The target is an RNA polymerase sigma factor from the Terrabacteria group.

Target sequence: MMSAVGSDDAPTDIELVMAARGGDAAGLGVLLERHRPGMRAVALSMLGWSPDAEDVVQDAILVGLSRLGELRDPAAVGPWLRAITRNAARMRLRSADRETPISPRADDLPAREPTPQEALDDHALRDWVWTALEALSEPLQTVVLARYFSTATSYDQIAALCEVPVGTIRSRLNQARRKLGDALRASAASAHVDTAALTDQRRREAEDMLSSAANGRFRSTLAAATVPDVRLVGPQGQRGRGRDTLTDIMDSDLAAGVSQRLNGVSAGRRITILECDLLSPPWDPQHCPPAVLWLMTLGDERIETIRLFHPNP

Starting minibinder sequence: MKPISFSSFSSSSSSYDERYDELEKEAEKISDEEDRELIKAALKRARSSGNKFAFKYIILILEVFLLN

A model of the two together, with the target as the first chain:
């Protein structure tokens, strides 16, 4: 009998998958309840609010149950279940299209899987790059973002920013480029089924968060979104901790007349990237750089680390 | 000559058009045909998007494929 129910003592996905494979119905139940919200988000993003979305989730659960033995990496059960859900939603959409009687033709339906080039054309460039970036460890992500998305572009500047020797930066960039090449080819060659729904969810959360800052509700929004001791790293390597520190930073910007406008969001299992305009006040129009990028690293659905970058021109 | 700043590009897309032209020339140097076609498709998407971050993504991608 599974005994763990609290978030602090919750079993891992690996433990739950292994238990479910061994016939533990309680472990299976916990696994499915943990991942149902993500599956629902996928179904809702594709089908809208409707009873069809609930049916798709139930169908996806049954498929996942019958195919759990096919999952090679138990740690990937979440993305795997969401992929199953996306496929079920696609099948529902194809059935709905056939029920619309304005001369549907079979030649209007996809006949085959897309080539890597066709998949890229259907896939947002942002999602492609950030999905590949998620394959990197946090130290490798950091040096890539510093090198290509910040003003600190020399190896010496990046080394100072990251507080490591310059030789470490060189080795990390070499390793990151190799891993990114493999990841970019892999993500272009396969269907990306689970990032669009998560990205839409994260966009809504980010828009709400930025709006709440403008309305003086930022601290309460952070209570739902971050761990209490969230780590903060500013664009020049400034370090801080905690929701109160982040609130103080945001309040200081707002008091100076600076605001942020969300341009884009990319989301993966462990990271969320926000691309924002920084809007200087009218009385000081060159007060801040024109943009800020937020790299947010997530644990169990809560943000644990926020790194800020000012993109170079 | 004054340094080029981000704000000096606000009224003209031709500056980014010239920069994209140069990136397309660099993409032709990718030796693997499948990689080259992939990157050319990414360049077309970035160029049409109007997203200021798209240019940065392409530079990252190009360095990855040209330096590996």
């Amino acid at each position: 009998m599974m005994s763990a129910v609290g978030s602090d003592d919750a079993p891992t996905d690996i433990e739950l998958v292994m238990a479910a494979r061994g016939g533990d119905a309680a472990g299976l139940g916990v696994l499915l309840e943990r991942h149902r919200p993500g599956m629902r988000a996928v179904a809702l993003s594709m089908l809208g609010w409707s009873p069809d979305a609930e049916d798709v989730v139930q169908d996806a659960i049954l498929v996942g149950l019958s195919r759990l033995g096919e999952l090679r990496d138990p740690a990937a059960v979440g993305p795997w279940l969401r992929a199953i859900t996306r496929n079920a939603a696609r099948m529902r959409l194809r059935s709905a299209d056939r029920e619309t009687p304005i001369s549907p033709r079979a030649d209007d339906l996809p006949a085959r899987e897309p080539t890597p080039q066709e998949a890229l054309d259907d896939h947002a460039l942002r999602d492609w790059v950030w999905t590949a970036l998620e394959a990197l460890s946090e130290p490798l992500q950091t040096v890539v973002l510093a090198r290509y998305f910040s003003t600190a572009t020399s190896y010496d500047q990046i080394a100072a920013l990251c507080e490591v020797p310059v030789g470490t930066i060189r080795s990390r960039l070499n390793q990151a480029r190799r891993k990114l090449g493999d990841a970019l080819r892999a993500s272009a060659a396969s269907a990306h089924v689970d990032t669009a729904a998560l990205t839409d969810q994260r966009r809504r959360e980010a828009e709400d968060m930025l709006s709440s800052a403008a309305n003086g509700r930022f601290r309460s929004t952070l209570a739902a979104a971050t761990v209490p001791d969230v780590r903060l790293v500013g664009p020049q390597g400034q370090r801080g901790r905690g929701r109160d520190t982040l609130t103080d930073i945001m309040d200081s910007d707002l008091a100076a007349g600076v605001s942020q406008r969300l341009n884009g969001v990319s989301a993966g299992r462990r990271i969320t990237i926000l691309e924002c305009d920084l809007l200087s006040p009218p009385w000081d129009p060159q007060h801040c750089p024109p943009a800020v990028l937020w790299l947010m690293t997530l644990g169990d659905e809560r943000i644990e680390t926020i790194r800020l970058f000012h993109p170079n021109p | 000559m004054k340094p080029i700043s981000f704000s000096s590009f606000s009224s003209s897309s031709s500056s980014y058009d010239e920069r994209y032209d140069e990136l397309e020339k660099e993409a032709e140097k990718i030796s693997d045909e499948e990689d080259r076609e992939l990157i050319k498709a990414a360049l077309k998407r970035a160029r049409s998007s109007g997203n200021k971050f798209a240019f940065k993504y392409i530079i990252l991608i190009l360095e990855v494929f040209l330096l590996n």

Every structure and outcome here is a computed prediction, not a laboratory measurement.

## Positions 35, 57 and 65

Q: Binder Asp35 pairs with target Arg185, and Phe65 touches Leu184 and Arg185. Binder Tyr57 lies among target Leu125, Arg126, Val129, Trp130 and Phe149, hydrogen bonding to Trp130 and Glu275. What would you expect aspartate 35 to methionine, tyrosine 57 to phenylalanine and phenylalanine 65 to tryptophan to do to binding?

A: Weaken it greatly, by prediction, so the starting design remains the reference. No reliable binding arrangement emerges. Lost polar bonds or added bulk could be responsible.

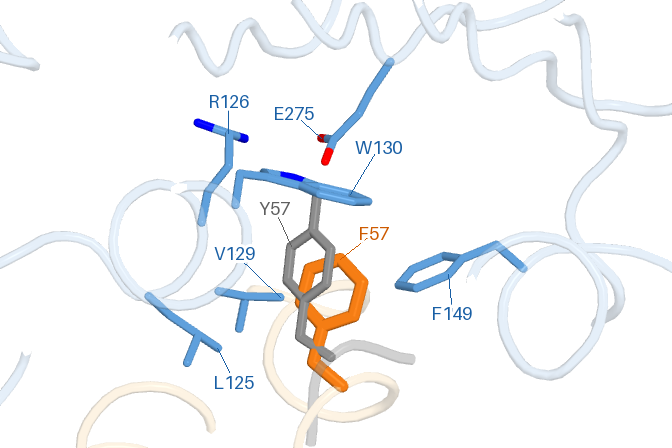
Tyrosine 57 (gray) to phenylalanine (orange), overlaid on the earlier pose, with target residues including Trp130 and Glu275 in blue. Throughout, dashed lines are the polar contacts of just the one model drawn; the text follows the consensus of the predictions, so the two can differ.

## Positions 41 and 50

Q: Binder Ala41, in helix 2, and Gly50, in the following loop, make no lasting target contact. With alanine 41 to isoleucine and glycine 50 to arginine, is the variant predicted to bind more tightly than the reference?

A: Yes, it is predicted to bind more tightly and becomes the reference. Binder Arg50 meets target Glu118, Leu60 gains target Phe149, and Ile41 remains out of contact. The arginine's reach may help despite nearby target Arg112, though neither substitution is tested alone.

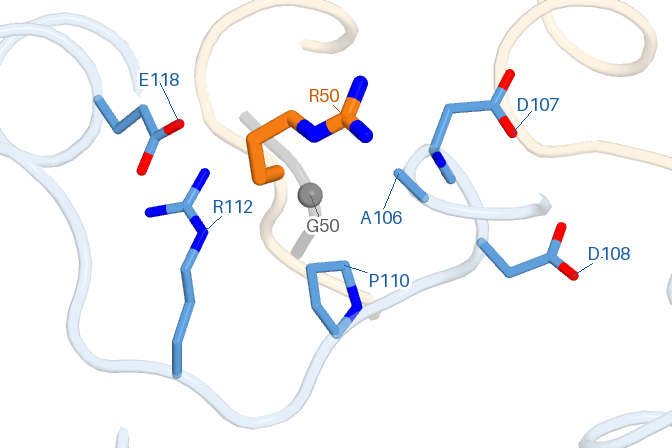
Glycine 50 to arginine near target Arg112 and Glu118, with the old binder overlaid on the new pose.

## Position 57

Q: Binder Tyr57, in helix 3, occupies a largely hydrophobic site and hydrogen bonds to target Trp130 and Glu275. Does tyrosine 57 to lysine strengthen or weaken the modelled complex?

A: It strengthens the modelled complex and is carried forward. Lys57 still touches target Leu125, Val129, Trp130 and Phe149, and forms a salt bridge with Glu275. Its carbon chain probably replaces the ring's packing, while the charge pair outweighs repulsion from target Arg126.

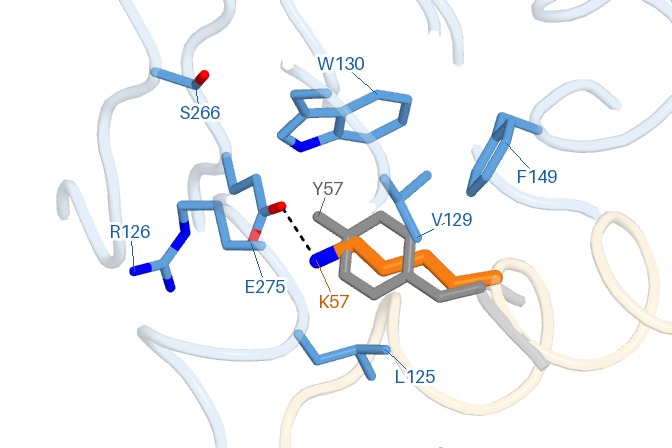
Tyrosine 57 to lysine among target Arg126, Trp130, Phe149 and Glu275.

## Positions 48 and 67

Q: Binder Ser48, in helix 2, hydrogen bonds to target Asp121, and Leu67, in the tail, rests against target Arg177. Do serine 48 to threonine and leucine 67 to isoleucine reduce predicted affinity?

A: Yes, predicted affinity decreases, and the reference stands. The binder shifts, Thr48 and Ile67 only graze target Glu118 and Arg177 respectively, and the Asp121 bond disappears. Branching near the backbone may fit poorly at either position.

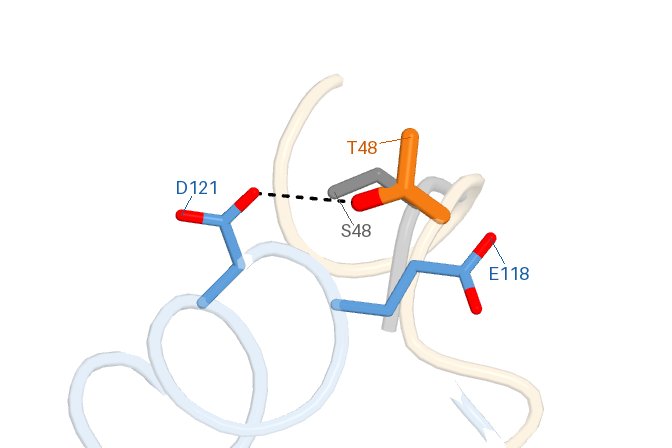
Serine 48 to threonine beside target Glu118 and Asp121.

## Positions 45, 46 and 61

Q: Binder Arg45 touches target Asp121 and Ala124, Ala46 brushes Leu125, and Ile61 lies against Trp128 and Val129. Should a variant with arginine 45 to histidine, alanine 46 to lysine and isoleucine 61 to leucine be expected to bind worse?

A: Yes, it is expected to bind far worse and is dropped. Leu61 keeps its partners and adds target Leu184, while Lys46 bonds to the target backbone at Leu125. However, the binder shifts and His45, Ser48 and Ser49 all lack contact with target Asp121, suggesting that this acidic patch matters.

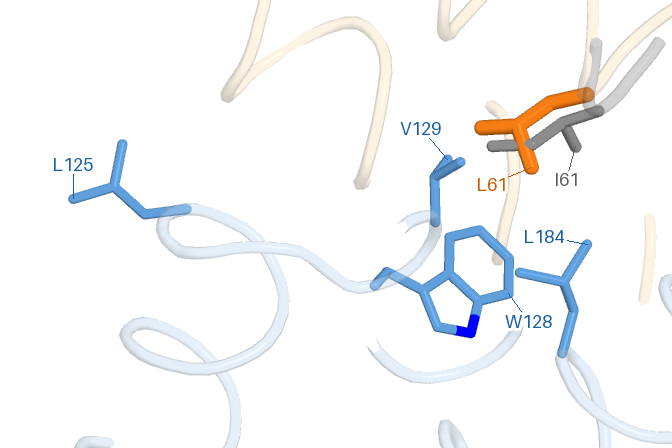
Isoleucine 61 to leucine beside target Trp128, Val129 and Leu184.

## Position 61

Q: Binder Ile61, in helix 3, contacts target Trp128 and Val129. Does isoleucine 61 to glutamate gain or lose computed affinity?

A: It loses a great deal of computed affinity and is not kept. The binder has no dependable placement, probably because burying a carboxylate against hydrophobic side chains strips away its water without supplying a partner.

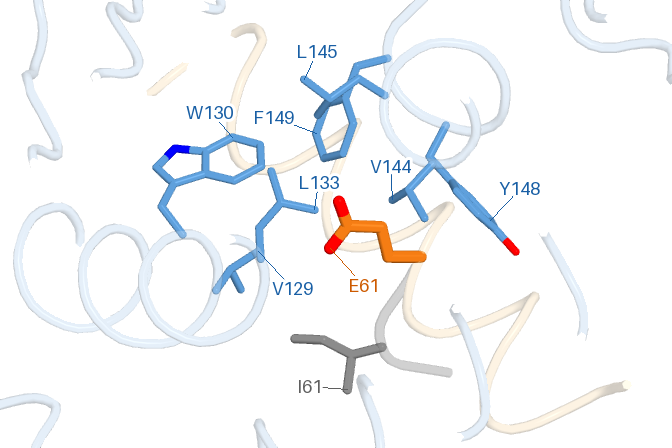
Isoleucine 61 to glutamate, overlaid on the earlier pose, near target Val129, Val144 and Phe149.

## Positions 22, 50 and 57

Q: Binder Glu22, in helix 1, has no regular target partner, Arg50 touches target Glu118, and Lys57 pairs with target Glu275. What would you expect from glutamate 22 to alanine, arginine 50 to glycine and lysine 57 to tyrosine?

A: Much weaker predicted binding, so the reference stays. Tyr57 recovers its hydrogen bonds, but the salt bridge and Glu118 contact vanish, and helix 2 loses contacts with target Asp121 and Ala124. Undoing two earlier substitutions likely matters more than Ala22, which stays off the target.

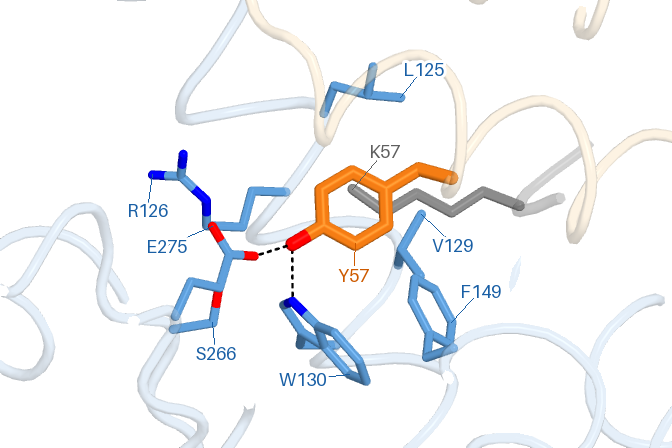
Lysine 57 to tyrosine among target Trp130, Phe149 and Glu275.

## Position 68

Q: The binder's terminal Asn68 touches target Arg177 and hydrogen bonds to its backbone. Is the asparagine 68 to phenylalanine variant predicted to bind more tightly?

A: No, it is predicted to bind less tightly and is set aside. Phe68 finds no stable contact, and the binder shifts, separating its Ser49 from target Asp121. A large nonpolar ring may be poorly suited to this chain end.

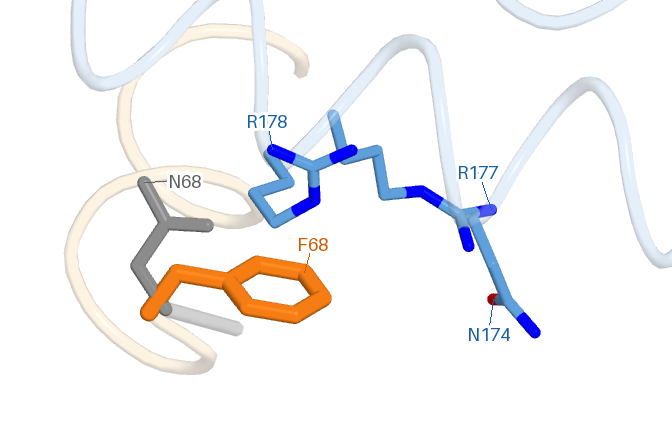
Asparagine 68 to phenylalanine near target Arg177 and Arg178, with the old binder overlaid on the new pose.

## Positions 56 and 60

Q: In helix 3, binder Lys56 touches target Phe149 and Asn312, and Leu60 touches target Val144 and Tyr148. Do lysine 56 to methionine and leucine 60 to serine strengthen or weaken the modelled complex?

A: They weaken it greatly in the model and are discarded. The binder docks differently, with Met56 against target Val129, Tyr148, Phe149 and Leu180, and Ser60 against target Trp128 and Leu184. Small, polar serine may leave a hydrophobic gap that methionine moves to fill.

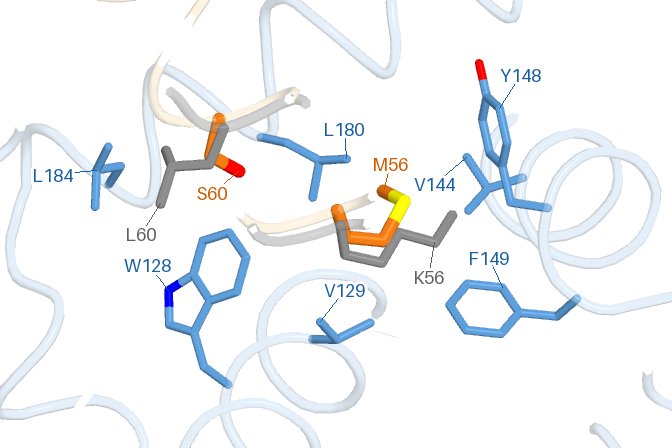
Lysine 56 to methionine and leucine 60 to serine near target Trp128 and Tyr148, with the old binder overlaid on the new pose.

## Positions 63 and 65

Q: Binder Glu63 hydrogen bonds to target Tyr148 and pairs with Arg177, while binder Phe65 contacts target Leu184 and Arg185. Do glutamate 63 to alanine and phenylalanine 65 to tryptophan reduce predicted affinity?

A: Yes, predicted affinity falls sharply, and the reference stands. No convincing complex forms. Alanine cannot make glutamate's polar bonds, and tryptophan, now seen in two poor variants, may be too large.

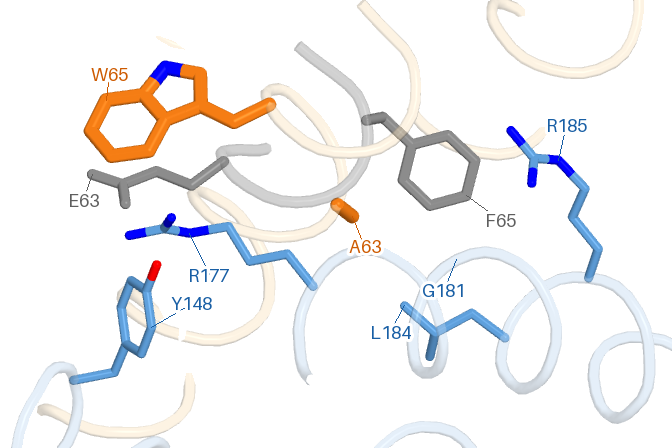
Phenylalanine 65 to tryptophan and glutamate 63 to alanine, overlaid on the earlier pose, near target Tyr148, Arg177 and Leu184.

## Positions 52, 63 and 68

Q: Binder Lys52 pairs with target Asp277 and touches Pro290. Binder Glu63 engages target Tyr148 and Arg177, and Asn68 also holds Arg177. Should lysine 52 to arginine, glutamate 63 to valine and asparagine 68 to valine be expected to worsen binding?

A: Yes, expected binding is far worse, and none is kept. The binder's placement becomes uncertain. Arginine preserves the charge, so suspicion falls more on the valines, which remove polar partners of target Arg177.

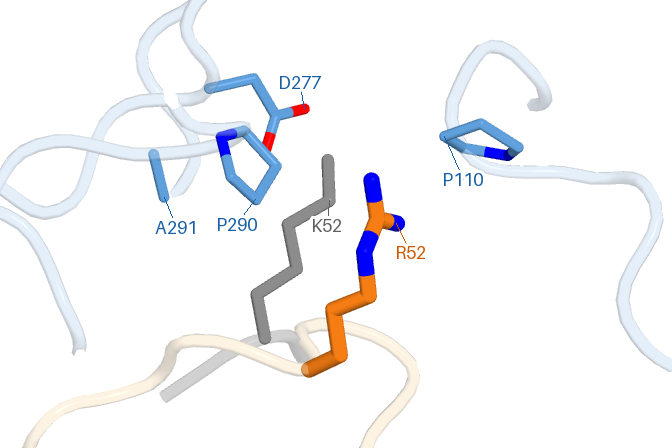
Lysine 52 to arginine, overlaid on the earlier pose, near target Asp277 and Pro290.

## Positions 61 and 64

Q: Binder Ile61 sits against target Trp128 and Val129, and Val64 against target Arg177 and Leu180. Does a variant with isoleucine 61 to phenylalanine and valine 64 to tryptophan gain or lose computed affinity?

A: It loses computed affinity heavily and is dropped. No trustworthy arrangement emerges. Both residues remain hydrophobic, so size or shape is the likely problem: rings on neighboring turns may crowd helix 3 off the target.

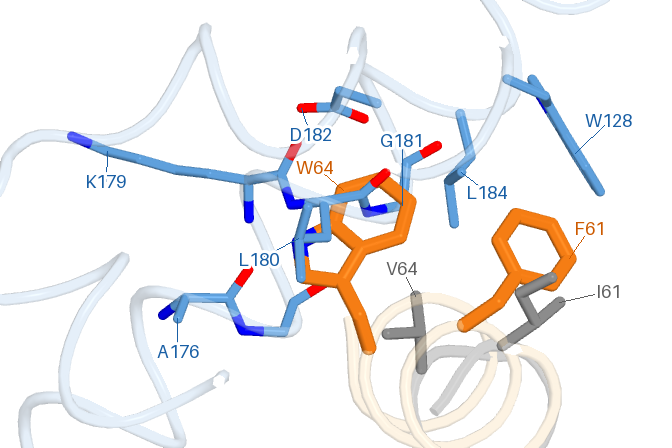
Isoleucine 61 to phenylalanine and valine 64 to tryptophan, overlaid on the earlier pose, near target Trp128, Arg177 and Leu180.

## Position 51

Q: Binder Asn51, in the loop before helix 3, hydrogen bonds to target Asp122 and Glu275. What would you expect asparagine 51 to phenylalanine to do to binding?

A: Weaken it greatly, by prediction, so asparagine stays. Phe51 settles against target Leu125 and Arg126. Binder Ser48 and Ser49 lose target Asp121, although Arg45 gains a salt bridge to it. The ring cannot replace the amide's hydrogen bonds, which probably position the loop.

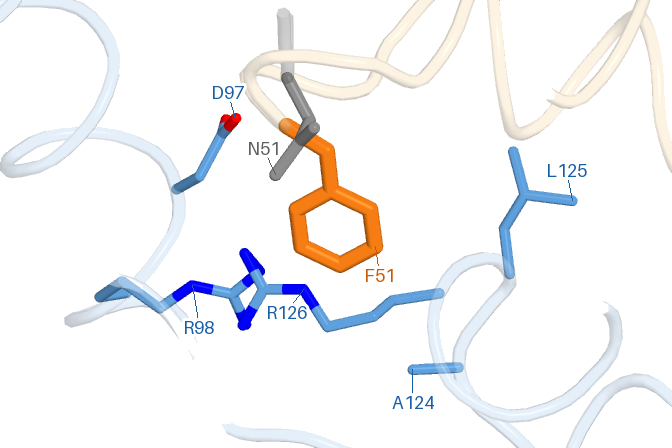
Asparagine 51 to phenylalanine near target Leu125 and Arg126, with the old binder overlaid on the new pose.

## Positions 7, 48 and 68

Q: Binder Ser7 has no lasting target contact, while Ser48 and Asn68 hydrogen bond to target Asp121 and the Arg177 backbone respectively. With serine 7 to arginine, serine 48 to arginine and asparagine 68 to glutamine, is predicted binding tighter?

A: Yes, predicted binding is tighter, and this variant becomes the reference. Arg48 forms a salt bridge with target Asp121, while Arg7 and Gln68 merely skim target Glu99 and Arg185. The binder shifts, bringing its Tyr16 to target Leu109 and its Asn51 to target Asn263. The new charge pair is a plausible cause, but is not isolated.

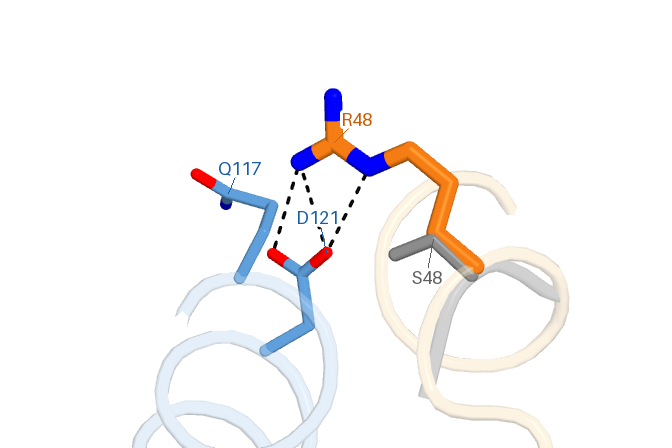
Serine 48 to arginine near target Gln117 and Asp121, with the old binder overlaid on the new pose.

## Positions 26, 49 and 62

Q: Binder Ser49 lies against target Asp121 and Asp122, while binder Glu26 and Leu62 lack regular target partners. Do glutamate 26 to isoleucine, serine 49 to arginine and leucine 62 to asparagine strengthen or weaken the modelled complex?

A: They weaken the modelled complex and are not retained. Arg49 scarcely reaches target Glu275, Ile26 and Asn62 remain out of contact, and binder Arg48 loses its salt bridge. Position 49 may need a small side chain despite its acidic surroundings.

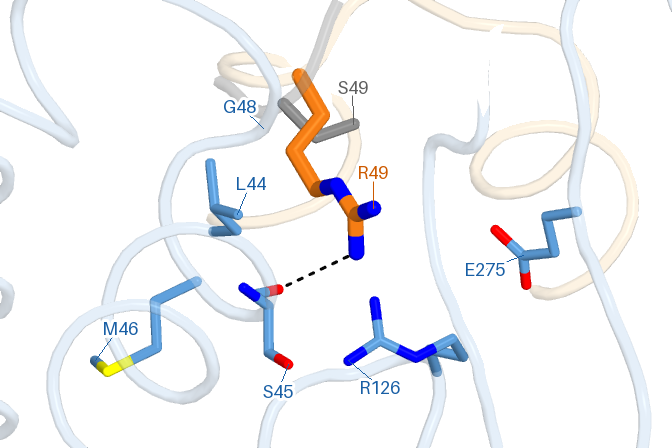
Serine 49 to arginine near target Arg126 and Glu275, with the old binder overlaid on the new pose.

## Positions 2 and 14

Q: Lys2 and Ser14, in the binder's opening loop, make no persistent target contact. Do lysine 2 to serine and serine 14 to leucine reduce predicted affinity?

A: No, predicted affinity seems steady, and the reference is unchanged. The binder shifts, but neither new residue engages the target, which probably explains the indifference.

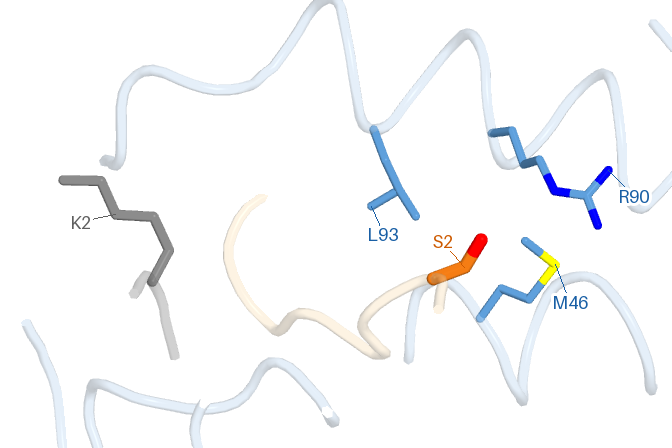
Lysine 2 to serine with target Met46, Arg90 and Leu93, the old binder overlaid on the new pose.

## Positions 9 and 26

Q: Binder Phe9 only brushes target Ile102, and Glu26, in helix 1, has no stable target contact. Should phenylalanine 9 to tyrosine and glutamate 26 to methionine be expected to worsen binding?

A: No, expected binding is about the same, and the reference stays. The binder shifts, but neither new residue holds the target, suggesting that these positions contribute little.

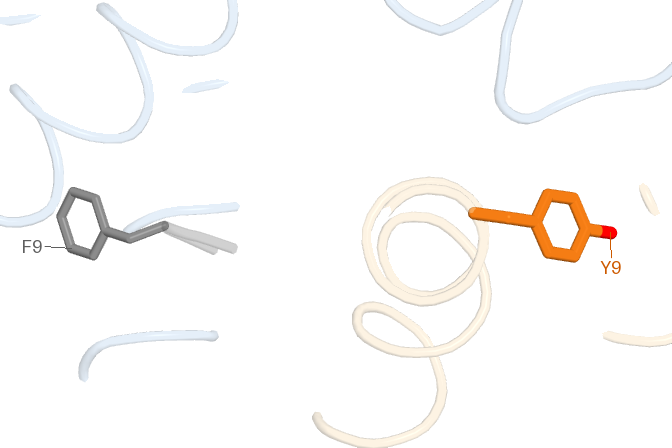
Phenylalanine 9 to tyrosine, with the old binder overlaid on the new pose.

## What the predictions favor

The best design carries serine 7 to arginine, alanine 41 to isoleucine, serine 48 to arginine, glycine 50 to arginine, tyrosine 57 to lysine and asparagine 68 to glutamine. It is predicted to bind far better than the start, with a confidently modelled interface.

Final sequence: MKPISFRSFSSSSSSYDERYDELEKEAEKISDEEDRELIKIALKRARRSRNKFAFKKIILILEVFLLQ

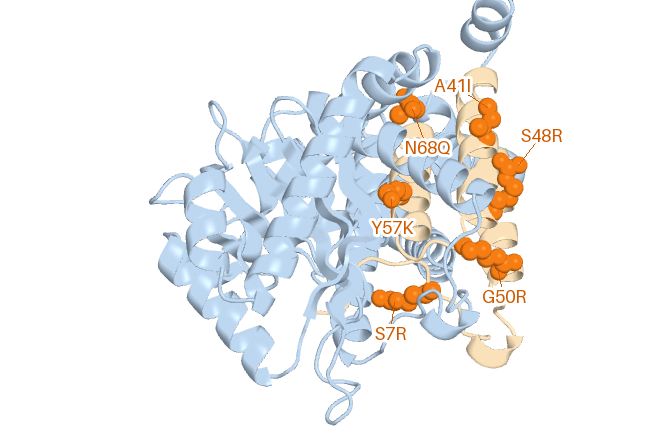
The final complex, with the target pale blue, the binder pale orange and side chains that differ from the start as orange spheres.

The predictions favor a hydrophobic face on binder helix 3, where Leu60, Ile61, Val64 and Phe65 cover target Trp128, Val129, Val144, Tyr148, Leu180 and Leu184. Beside it, lysine outperforms tyrosine at position 57, pairing with target Glu275, and binder Glu63 engages target Tyr148 and Arg177.

Helix 2 and the following loop meet the target's acidic Glu118, Asp121, Asp122 and Asp277. Here the favored binder has positive side chains at 45, 48, 50 and 52, a small serine at 49 and a hydrogen-bonding asparagine at 51, though most are tested only in combination.

The clearest things to avoid are a negative charge at binder position 61 and phenylalanine at 51 or 68. Combined substitutions also caution against larger rings at 61, 64 or 65, a small polar residue at 60, and removing the carboxylate at 63.